Editing a minibinder against a DUF433 protein

The target was a DUF433 domain-containing protein from a Caldilineaceae bacterium: MSIKPYKIIETAIGPMISESRTSVYDVLISQQEGEEFDSICVIHNLRPLQVRVALEYIEAHRAELEAELPGILARKAENERYHRAIAAERAQRPVVMTPARHAFYELLAKRREGNGPNGPYHPG

The starting design was a minibinder of 70 residues: MSEEELEEMLDFMEEAVRMYPDSNEIVRVSVQVIQAADAGDAKMARILFRRVKYLRKLEFERLRREGRGQ

Predicted structure:
Amino acid sequence: MSIKPYKIIETAIGPMISESRTSVYDVLISQQEGEEFDSICVIHNLRPLQVRVALEYIEAHRAELEAELPGILARKAENERYHRAIAAERAQRPVVMTPARHAFYELLAKRREGNGPNGPYHPG
Amino acid sequence: MSEEELEEMLDFMEEAVRMYPDSNEIVRVSVQVIQAADAGDAKMARILFRRVKYLRKLEFERLRREGRGQ
């Protein structure tokens, strides 16, 4: 099976990593937060070669990317505020309970009561 | 991992799972976070939790684009 080349695609919303929905800015932010290479792969669901291409692009364009980053972060913070307002509205809607969601809520309940017969109020 | 840290992660994931009912990936990774925490692998739990945060961001961007985005 051949390995497809990965590249950075310039778009209207900024540089994007090919074969993904991840921007170079997303990787840059993770890098500045101290995430290691393997963590970046897991966090963004990226193959190692995709992360390498993004890191090479960052190194080659660091000054420009870092100059733009404050605006990206400000927009991210504004989006989070708006997101919380939307979340409050959606939380009042009826939720369709799929089998996957049922499994999640069962695990959540077990964890908050403790792992099995012991709850969070029991030592050990 | 502290009890407070884990509770914050659980609260976040519960909200994300409720908000994005069409996203199987958010639910699947959220299950993996709990499983990693149950196995005592705090490092993996934190990494997977950051992926849940990223997935939520992607879903928000998708809905915004479909609604009124450009």
């Amino acid at each position: 099976m051949s390995i497809k080349p990965y590249k950075i695609i310039e778009t209207a919303i900024g540089p994007m990593i090919s074969e993904s929905r991840t921007s170079v800015y997303d990787v840059l932010i993770s890098q500045q937060e101290g995430e290691e290479f393997d963590s970046i792969c897991v966090i963004h669901n990226l193959r190692p070669l995709q992360v390498r291409v993004a890191l090479e692009y960052i190194e080659a364009h660091r000054a420009e990317l870092e100059a733009e980053l404050p605006g990206i972060l400000a927009r991210k913070a504004e989006n989070e505020r708006y997101h919380r307002a939307i979340a409050a509205e959606r939380a009042q809607r009826p939720v369709v309970m799929t089998p996957a969601r049922h499994a999640f809520y069962e695990l959540l309940a077990k964890r908050r009561e403790g792992n099995g017969p012991n709850g969070p109020y029991h030592p050990g | 991992m502290s009890e407070e840290e884990l509770e914050e992660m659980l609260d976040f994931m519960e909200e994300a799972v409720r908000m994005y009912p069409d996203s199987n990936e958010i639910v699947r990774v959220s299950v993996q976070v709990i499983q990693a925490a149950d196995a005592g692998d705090a490092k993996m739990a934190r990494i997977l939790f950051r992926r849940v945060k990223y997935l939520r961001k992607l879903e928000f961007e998708r809905l915004r684009r479909e609604g009124r985005g450009q």

The binder's three helices covered a broad site. Helices 1 and 2 gathered around a hydrophobic patch formed by the target's Phe104, Leu107 and Leu108, with Arg101, Arg111 and Arg112 at its rim. Helix 3 lay across the target's Ser39, Val42 and Ile43, passed Thr22, Asp26 and His44, and reached the helix bearing Tyr82 and His83. All structures and effects on binding described here were predicted by computer rather than measured.

Each variant was built on the best design so far, called the current lead, and compared with it. The starting design was the first lead.

The first variant, Y54L, was predicted to weaken binding. Tyr54, on binder helix 3, had rested against the target's His44 and made hydrogen bonds to Thr22 and the backbone of Arg21. Leucine has neither the ring nor the hydroxyl, but the variant could not be placed reliably on the target, so its contacts were unknown. The starting design stayed.

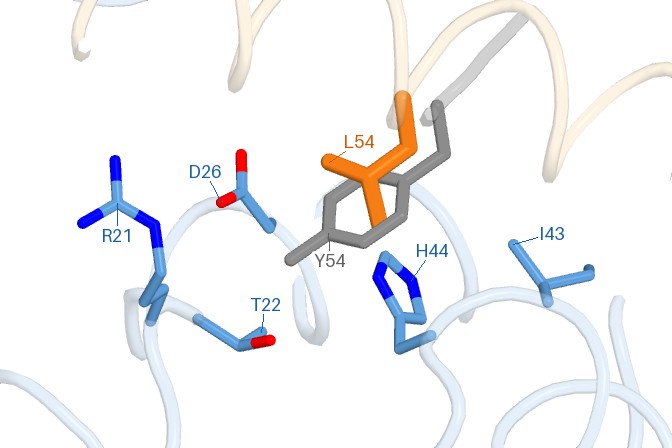
Y54L near the target's Arg21, Thr22 and His44, with the old side chain in gray, the new one in orange and target residues in blue. These views use one predicted model apiece and draw its polar contacts as dashes; a bond that most other predictions lack is treated as absent in the text.

Y54F was predicted to strengthen binding greatly. Removing the hydroxyl gave up the tyrosine's hydrogen bonds, while the ring stayed against the target's His44 and now also packed against Thr22 and Asp26. A buried hydroxyl has to shed its water, and here its hydrogen bonds may not have repaid that cost. This variant became the current lead.

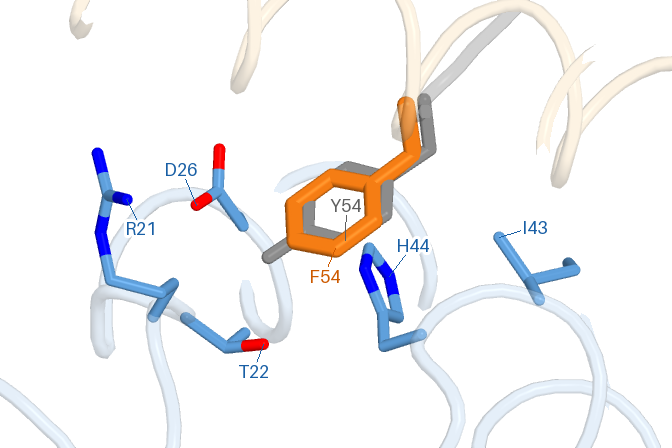
Y54F beside the target's Thr22, Asp26 and His44.

Combining R51F and R62Q on helix 3 weakened predicted binding sharply. The binder's Arg51 had lain against the target's Ile43 and Asn45 and hydrogen-bonded to the backbone of Val42, whereas phenylalanine only grazed Val42. Gln62 lost a faint contact with the target's Arg21. The binder's Phe54 also slipped off Thr22 and Asp26, which suggested a wider disturbance along the helix. Neither edit was kept.

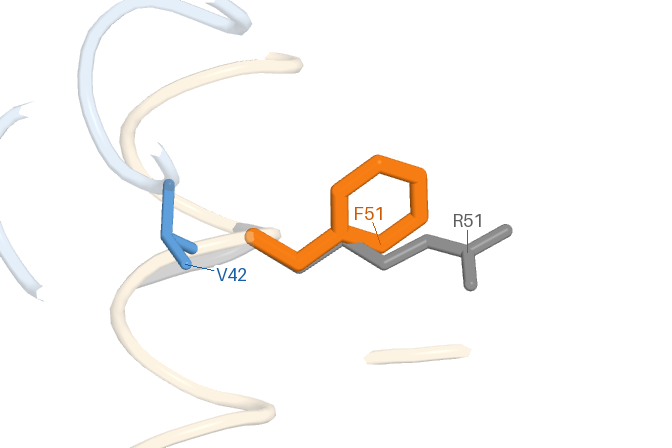
R51F near the target's Val42, with the old binder superimposed on the new pose.

P21T with F54M was predicted to weaken binding. In the binder's loop, Pro21 had made a backbone hydrogen bond to the target's Arg101, which threonine hardly reached. Met54 held on to the target's Asp26 and His44 but lost Thr22. Either loss could have mattered, and the current lead stood.

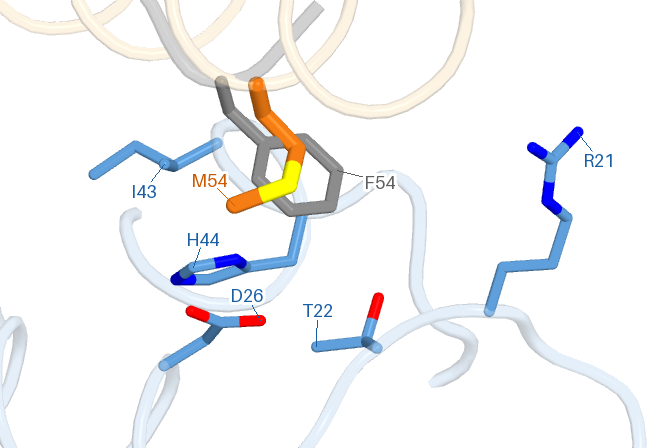
F54M among the target's Thr22, Asp26 and His44.

A variant carrying L6W, E15Y and R50S was predicted to bind far more weakly. On helix 1, Leu6 had brushed the target's Arg111 and Glu15 had sat against Ala87. On helix 3, Arg50 had formed salt bridges with the target's Glu33 and Glu35 and packed against Ile43. Serine is too short and uncharged to do that job, but with no dependable model of the complex the cause stayed open. The edits were dropped.

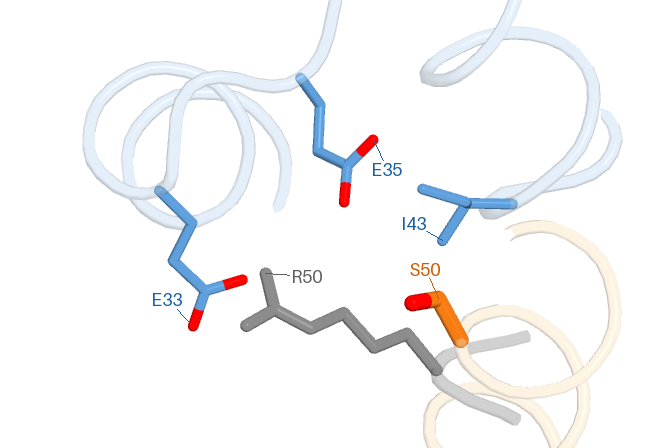
R50S beside the target's Glu33, Glu35 and Ile43.

R64K left predicted binding about the same. Arg64, late in binder helix 3, had only skimmed the target's Asn79, and lysine found no lasting partner. Exchanging one positive side chain for another at so marginal a contact apparently mattered little, and the edit was not adopted.

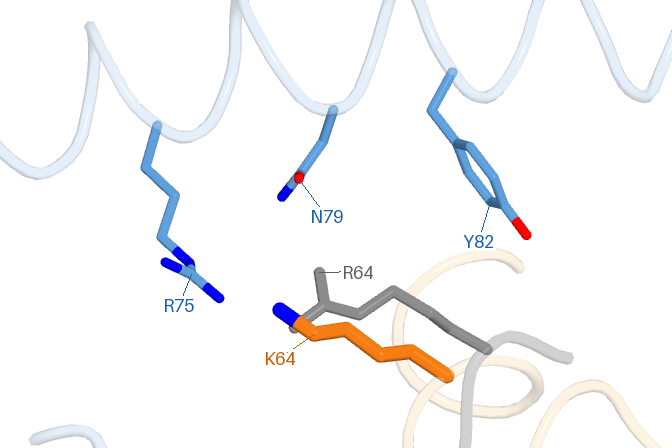
R64K near the target's Arg75, Asn79 and Tyr82.

Together, D11R, R64E and G67R were predicted to strengthen binding. Near the end of helix 3, Arg67 packed against the target's Tyr82, where glycine had offered no side chain, and Glu64 lightly touched His83. On helix 1, Arg11 gave up the aspartate's salt bridge to the target's Arg112. The new packing may have outweighed that loss, though no edit was tested alone. All three entered the current lead.

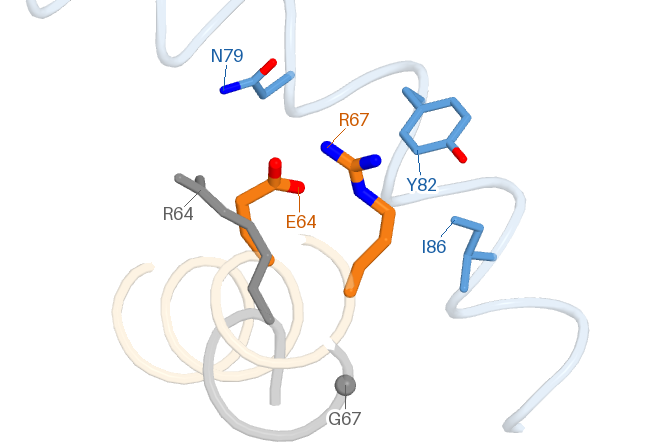
R64E and G67R alongside the target's Asn79, Tyr82 and Ile86.

E25Y, on helix 2, weakened binding in the prediction. Neither the glutamate nor the tyrosine held a steady contact with the target in this comparison, so the contacts did not explain the result. The binder kept Glu25.

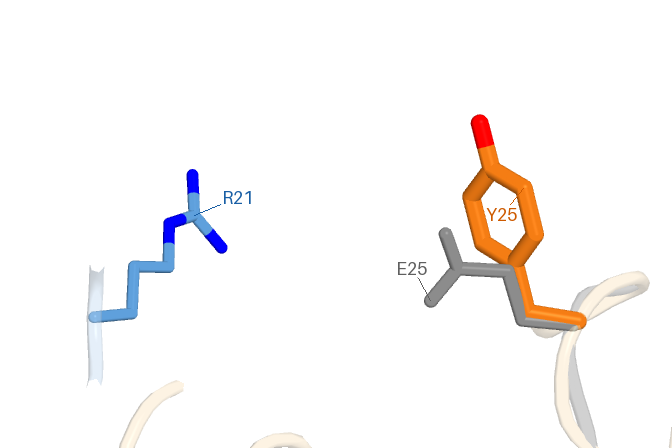
E25Y near the target's Arg21.

With E7W, predicted binding was essentially unchanged. Glu7 on binder helix 1 had formed a salt bridge with the target's Arg112, and tryptophan instead lay against Arg112 and Asn115. Packing from the broad ring seemed to be a roughly even trade for the charge pair. Glu7 was retained.

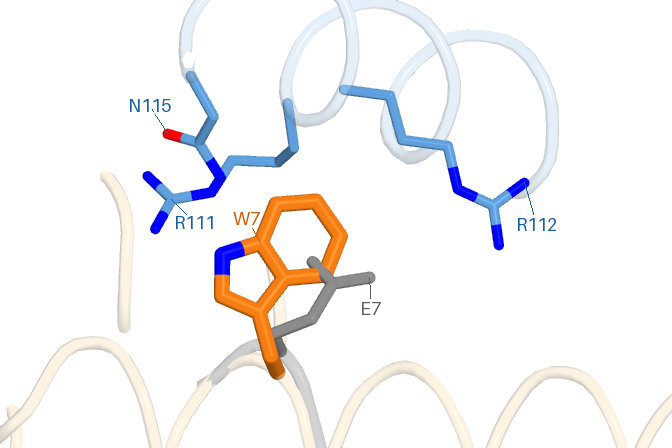
E7W beside the target's Arg111, Arg112 and Asn115.

The combination of E7D, E14I and D38V was expected to weaken binding. Asp7 moved its salt bridge from the target's Arg112 to Arg111. Ile14, also on helix 1, packed against the target's Phe104, Leu108 and Tyr121 but could not pair with Arg112, and Val38 on helix 2 lost the bridge to Arg111. Extra hydrophobic contact perhaps failed to make up for removing acids from this positive rim. The variant was set aside.

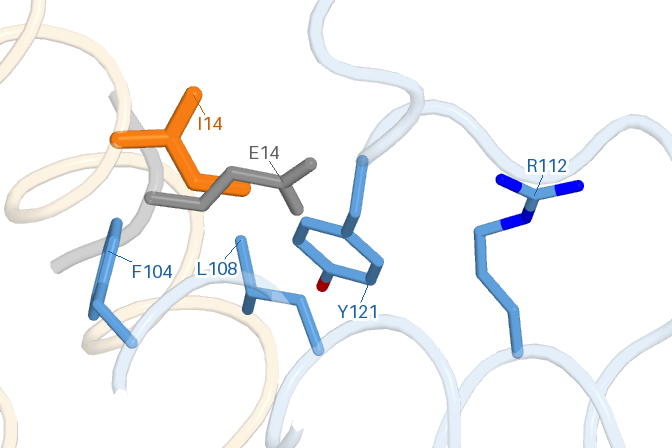
E14I among the target's Phe104, Leu108, Arg112 and Tyr121.

F54L was predicted to weaken binding severely. Phe54 had fitted against the target's Thr22, Asp26 and His44, and leucine again left the binder without a trustworthy placement. Leucine had now lost to both aromatic residues, suggesting that the site favored a flat ring over hydrophobicity alone. Phe54 stayed.

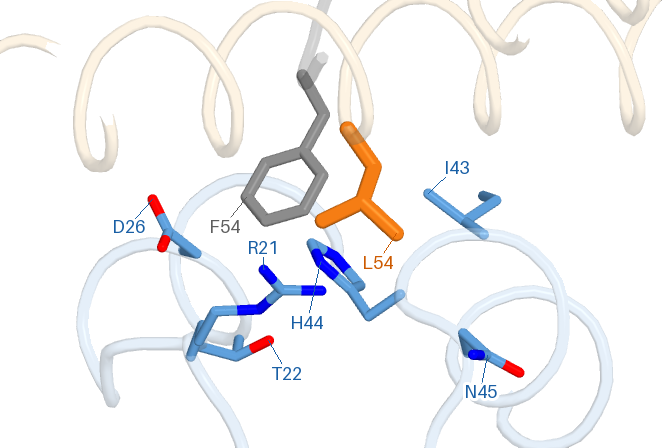
F54L near the target's Thr22, Asp26, His44 and Asn45.

Pairing F54M with E66D also weakened predicted binding. Methionine kept only His44 among the ring's target partners, and the binder's Arg51 lost its hydrogen bond to the backbone of Val42. Position 66, late in helix 3, had no stable contact before or after. That made methionine the likelier cause, although it was not isolated, and both edits were discarded.

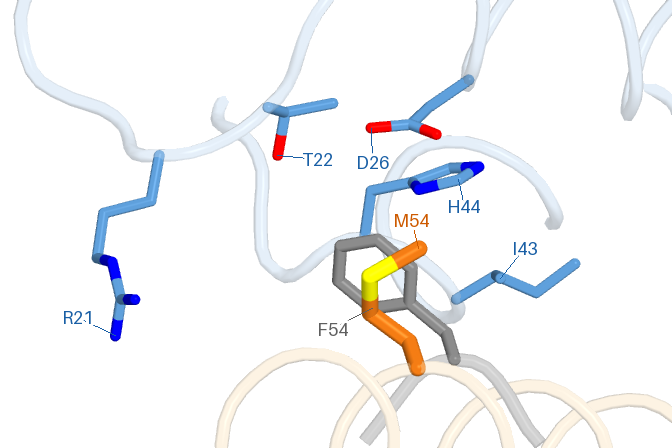
F54M beside the target's Thr22, Asp26 and His44.

For V27E, the prediction was much weaker binding. Val27 on binder helix 2 had nestled against the target's Ala100, Arg101 and Phe104. Glutamate gained a salt bridge to Arg101 but lost Phe104, and the binder's Tyr20 lost its hydrogen bond to His83. Placing a charge at the edge of the hydrophobic patch probably cost more than the bridge returned, and valine remained.

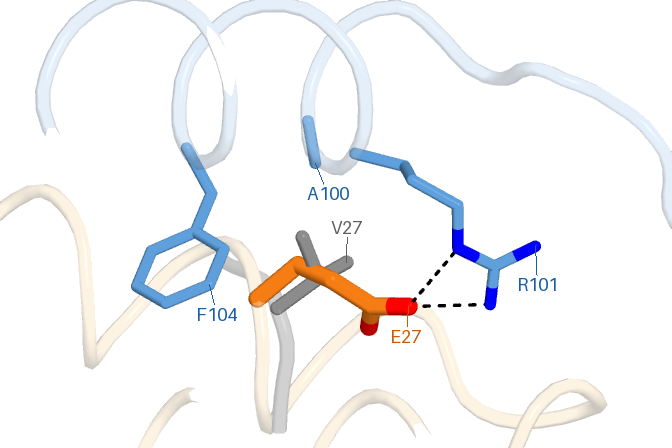
V27E against the target's Ala100, Arg101 and Phe104.

I47V and R56E, both on helix 3, were predicted to strengthen binding. The smaller Val47 preserved the packing against the target's Ser39 and Val42. Arg56 had paired with the target's Glu80 while sitting near the like-charged Arg84. Glu56 reversed this, pairing with Arg84 while sitting near Glu80.

The binder's Phe60 also gained contact with Arg84, and its Glu64 with Asn79 and His83, while its Tyr20 left His83 and its Val27 left Phe104. Helix 3 may have settled better against the target, though the credit could not be divided between the edits. Both joined the current lead.

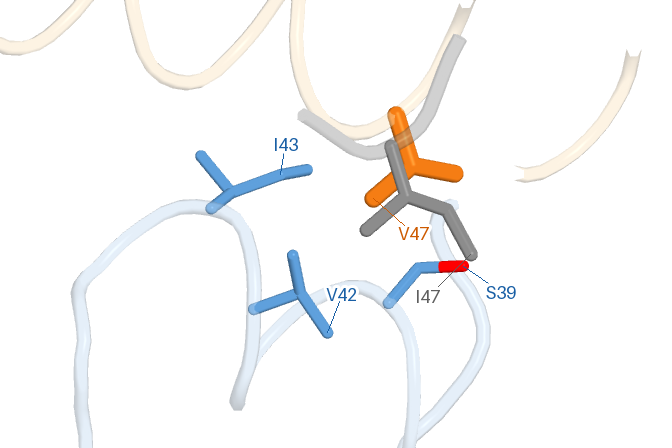
I47V beside the target's Ser39, Val42 and Ile43.

D22H made no appreciable difference to predicted binding. Asp22 in the binder's loop had formed a salt bridge with the target's Arg93, and histidine made no persistent contact. The bridge may have been worth little, as is common where water competes for the charges. The current lead was unchanged.

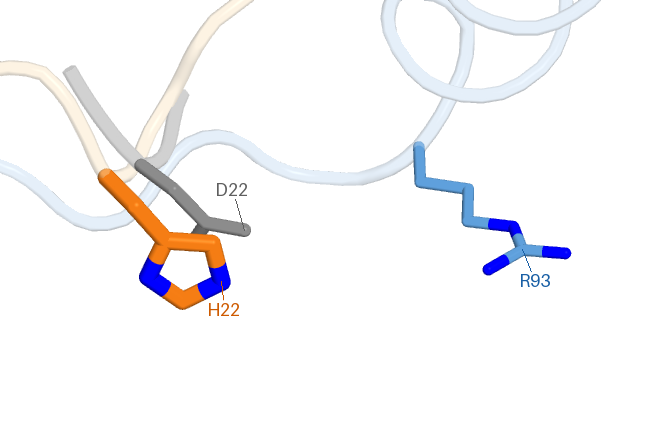
D22H near the target's Arg93.

V31M with E56W was predicted to weaken binding greatly. On helix 2, Met31 touched the same target residues as valine had: Ala103, Phe104 and Leu107. Trp56 lay against the target's Glu80 and His83 but forfeited the salt bridge to Arg84. The lost charge pair or crowding by either larger side chain could have been responsible, and neither edit was carried forward.

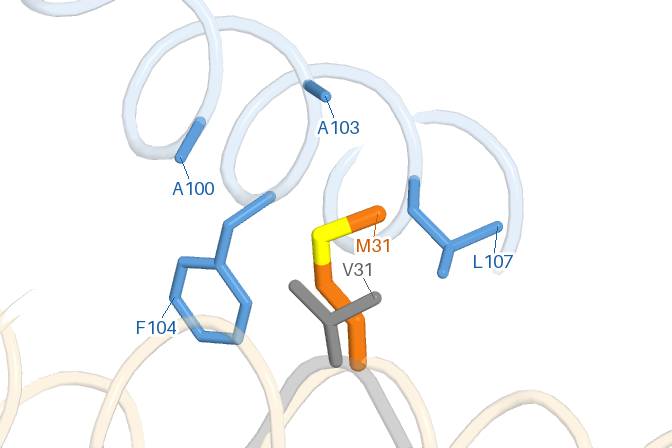
V31M among the target's Ala100, Ala103, Phe104 and Leu107.

Predicted binding fell steeply with I34F, F54V and R67Q. Phe34 on helix 2 added the target's Leu108 to its contacts with Phe104 and Leu107. However, Val54 only grazed Ile43 and His44, and Gln67 left Tyr82 for a faint contact with Arg90. Losing the ring at position 54 fitted the earlier pattern, but the other edits may have contributed. The current lead held.

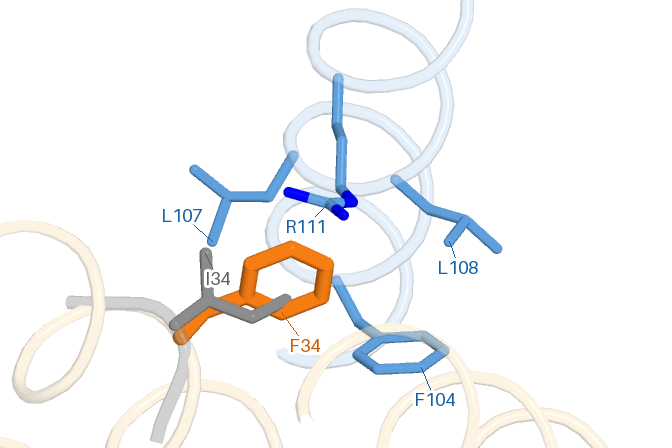
I34F beside the target's Phe104, Leu107, Leu108 and Arg111.

R51K was predicted to weaken binding and was not kept. Arg51 had packed against the target's Ile43 and Asn45, whereas lysine lay against Val42 and Ile43. Salt bridges from the binder's Glu25 to Arg21 and from its Glu61 to Lys76 also disappeared. Since the charge was preserved, arginine's reach or its flat guanidinium group was probably what mattered.

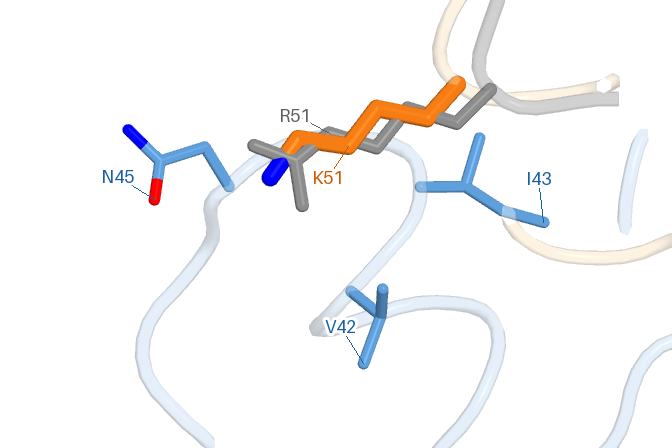
R51K near the target's Val42, Ile43 and Asn45.

The best design overall carried D11R, I47V, Y54F, R56E, R64E and G67R. It had a confidently modelled interface and was predicted to bind far more strongly than the starting design.

Its sequence was: MSEEELEEMLRFMEEAVRMYPDSNEIVRVSVQVIQAADAGDAKMARVLFRRVKFLEKLEFERLERERRGQ

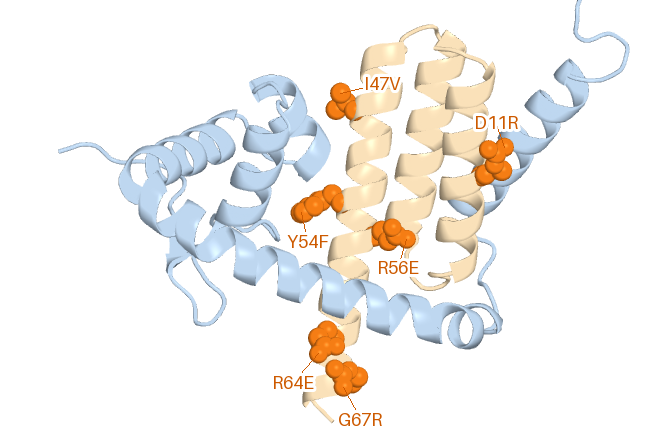
The whole final complex, with the target in pale blue, the binder in pale orange and side chains that differ from the start as orange spheres.

The predictions most clearly favored phenylalanine at binder position 54, set against the target's Thr22, Asp26 and His44. Tyrosine and leucine did worse there, as did every variant containing methionine or valine. Nearby, arginine was preferred at 51, while Val47 covered the target's Ser39 and Val42 and Arg50 paired with Glu35. Further along helix 3, the favored set placed Glu56 by the target's Arg84, Glu64 by Asn79 and His83, and Arg67 on Tyr82, although each arrived alongside other edits.

On helices 1 and 2, the favored designs covered the target's hydrophobic patch and its edge with nonpolar Leu10, Met13, Val17, Val27, Val31 and Ile34, and met the bordering arginines with acids such as Glu14 and Asp38. Positions 7 and 22 each tolerated the loss of a salt bridge. The predictions argued against an acid at 27, tyrosine at 25, lysine at 51 and losing the ring at 54. More tentatively, they also disfavored enlarging the side chains at 31 and 34, or trading the acids at 14 and 38 for hydrophobic residues.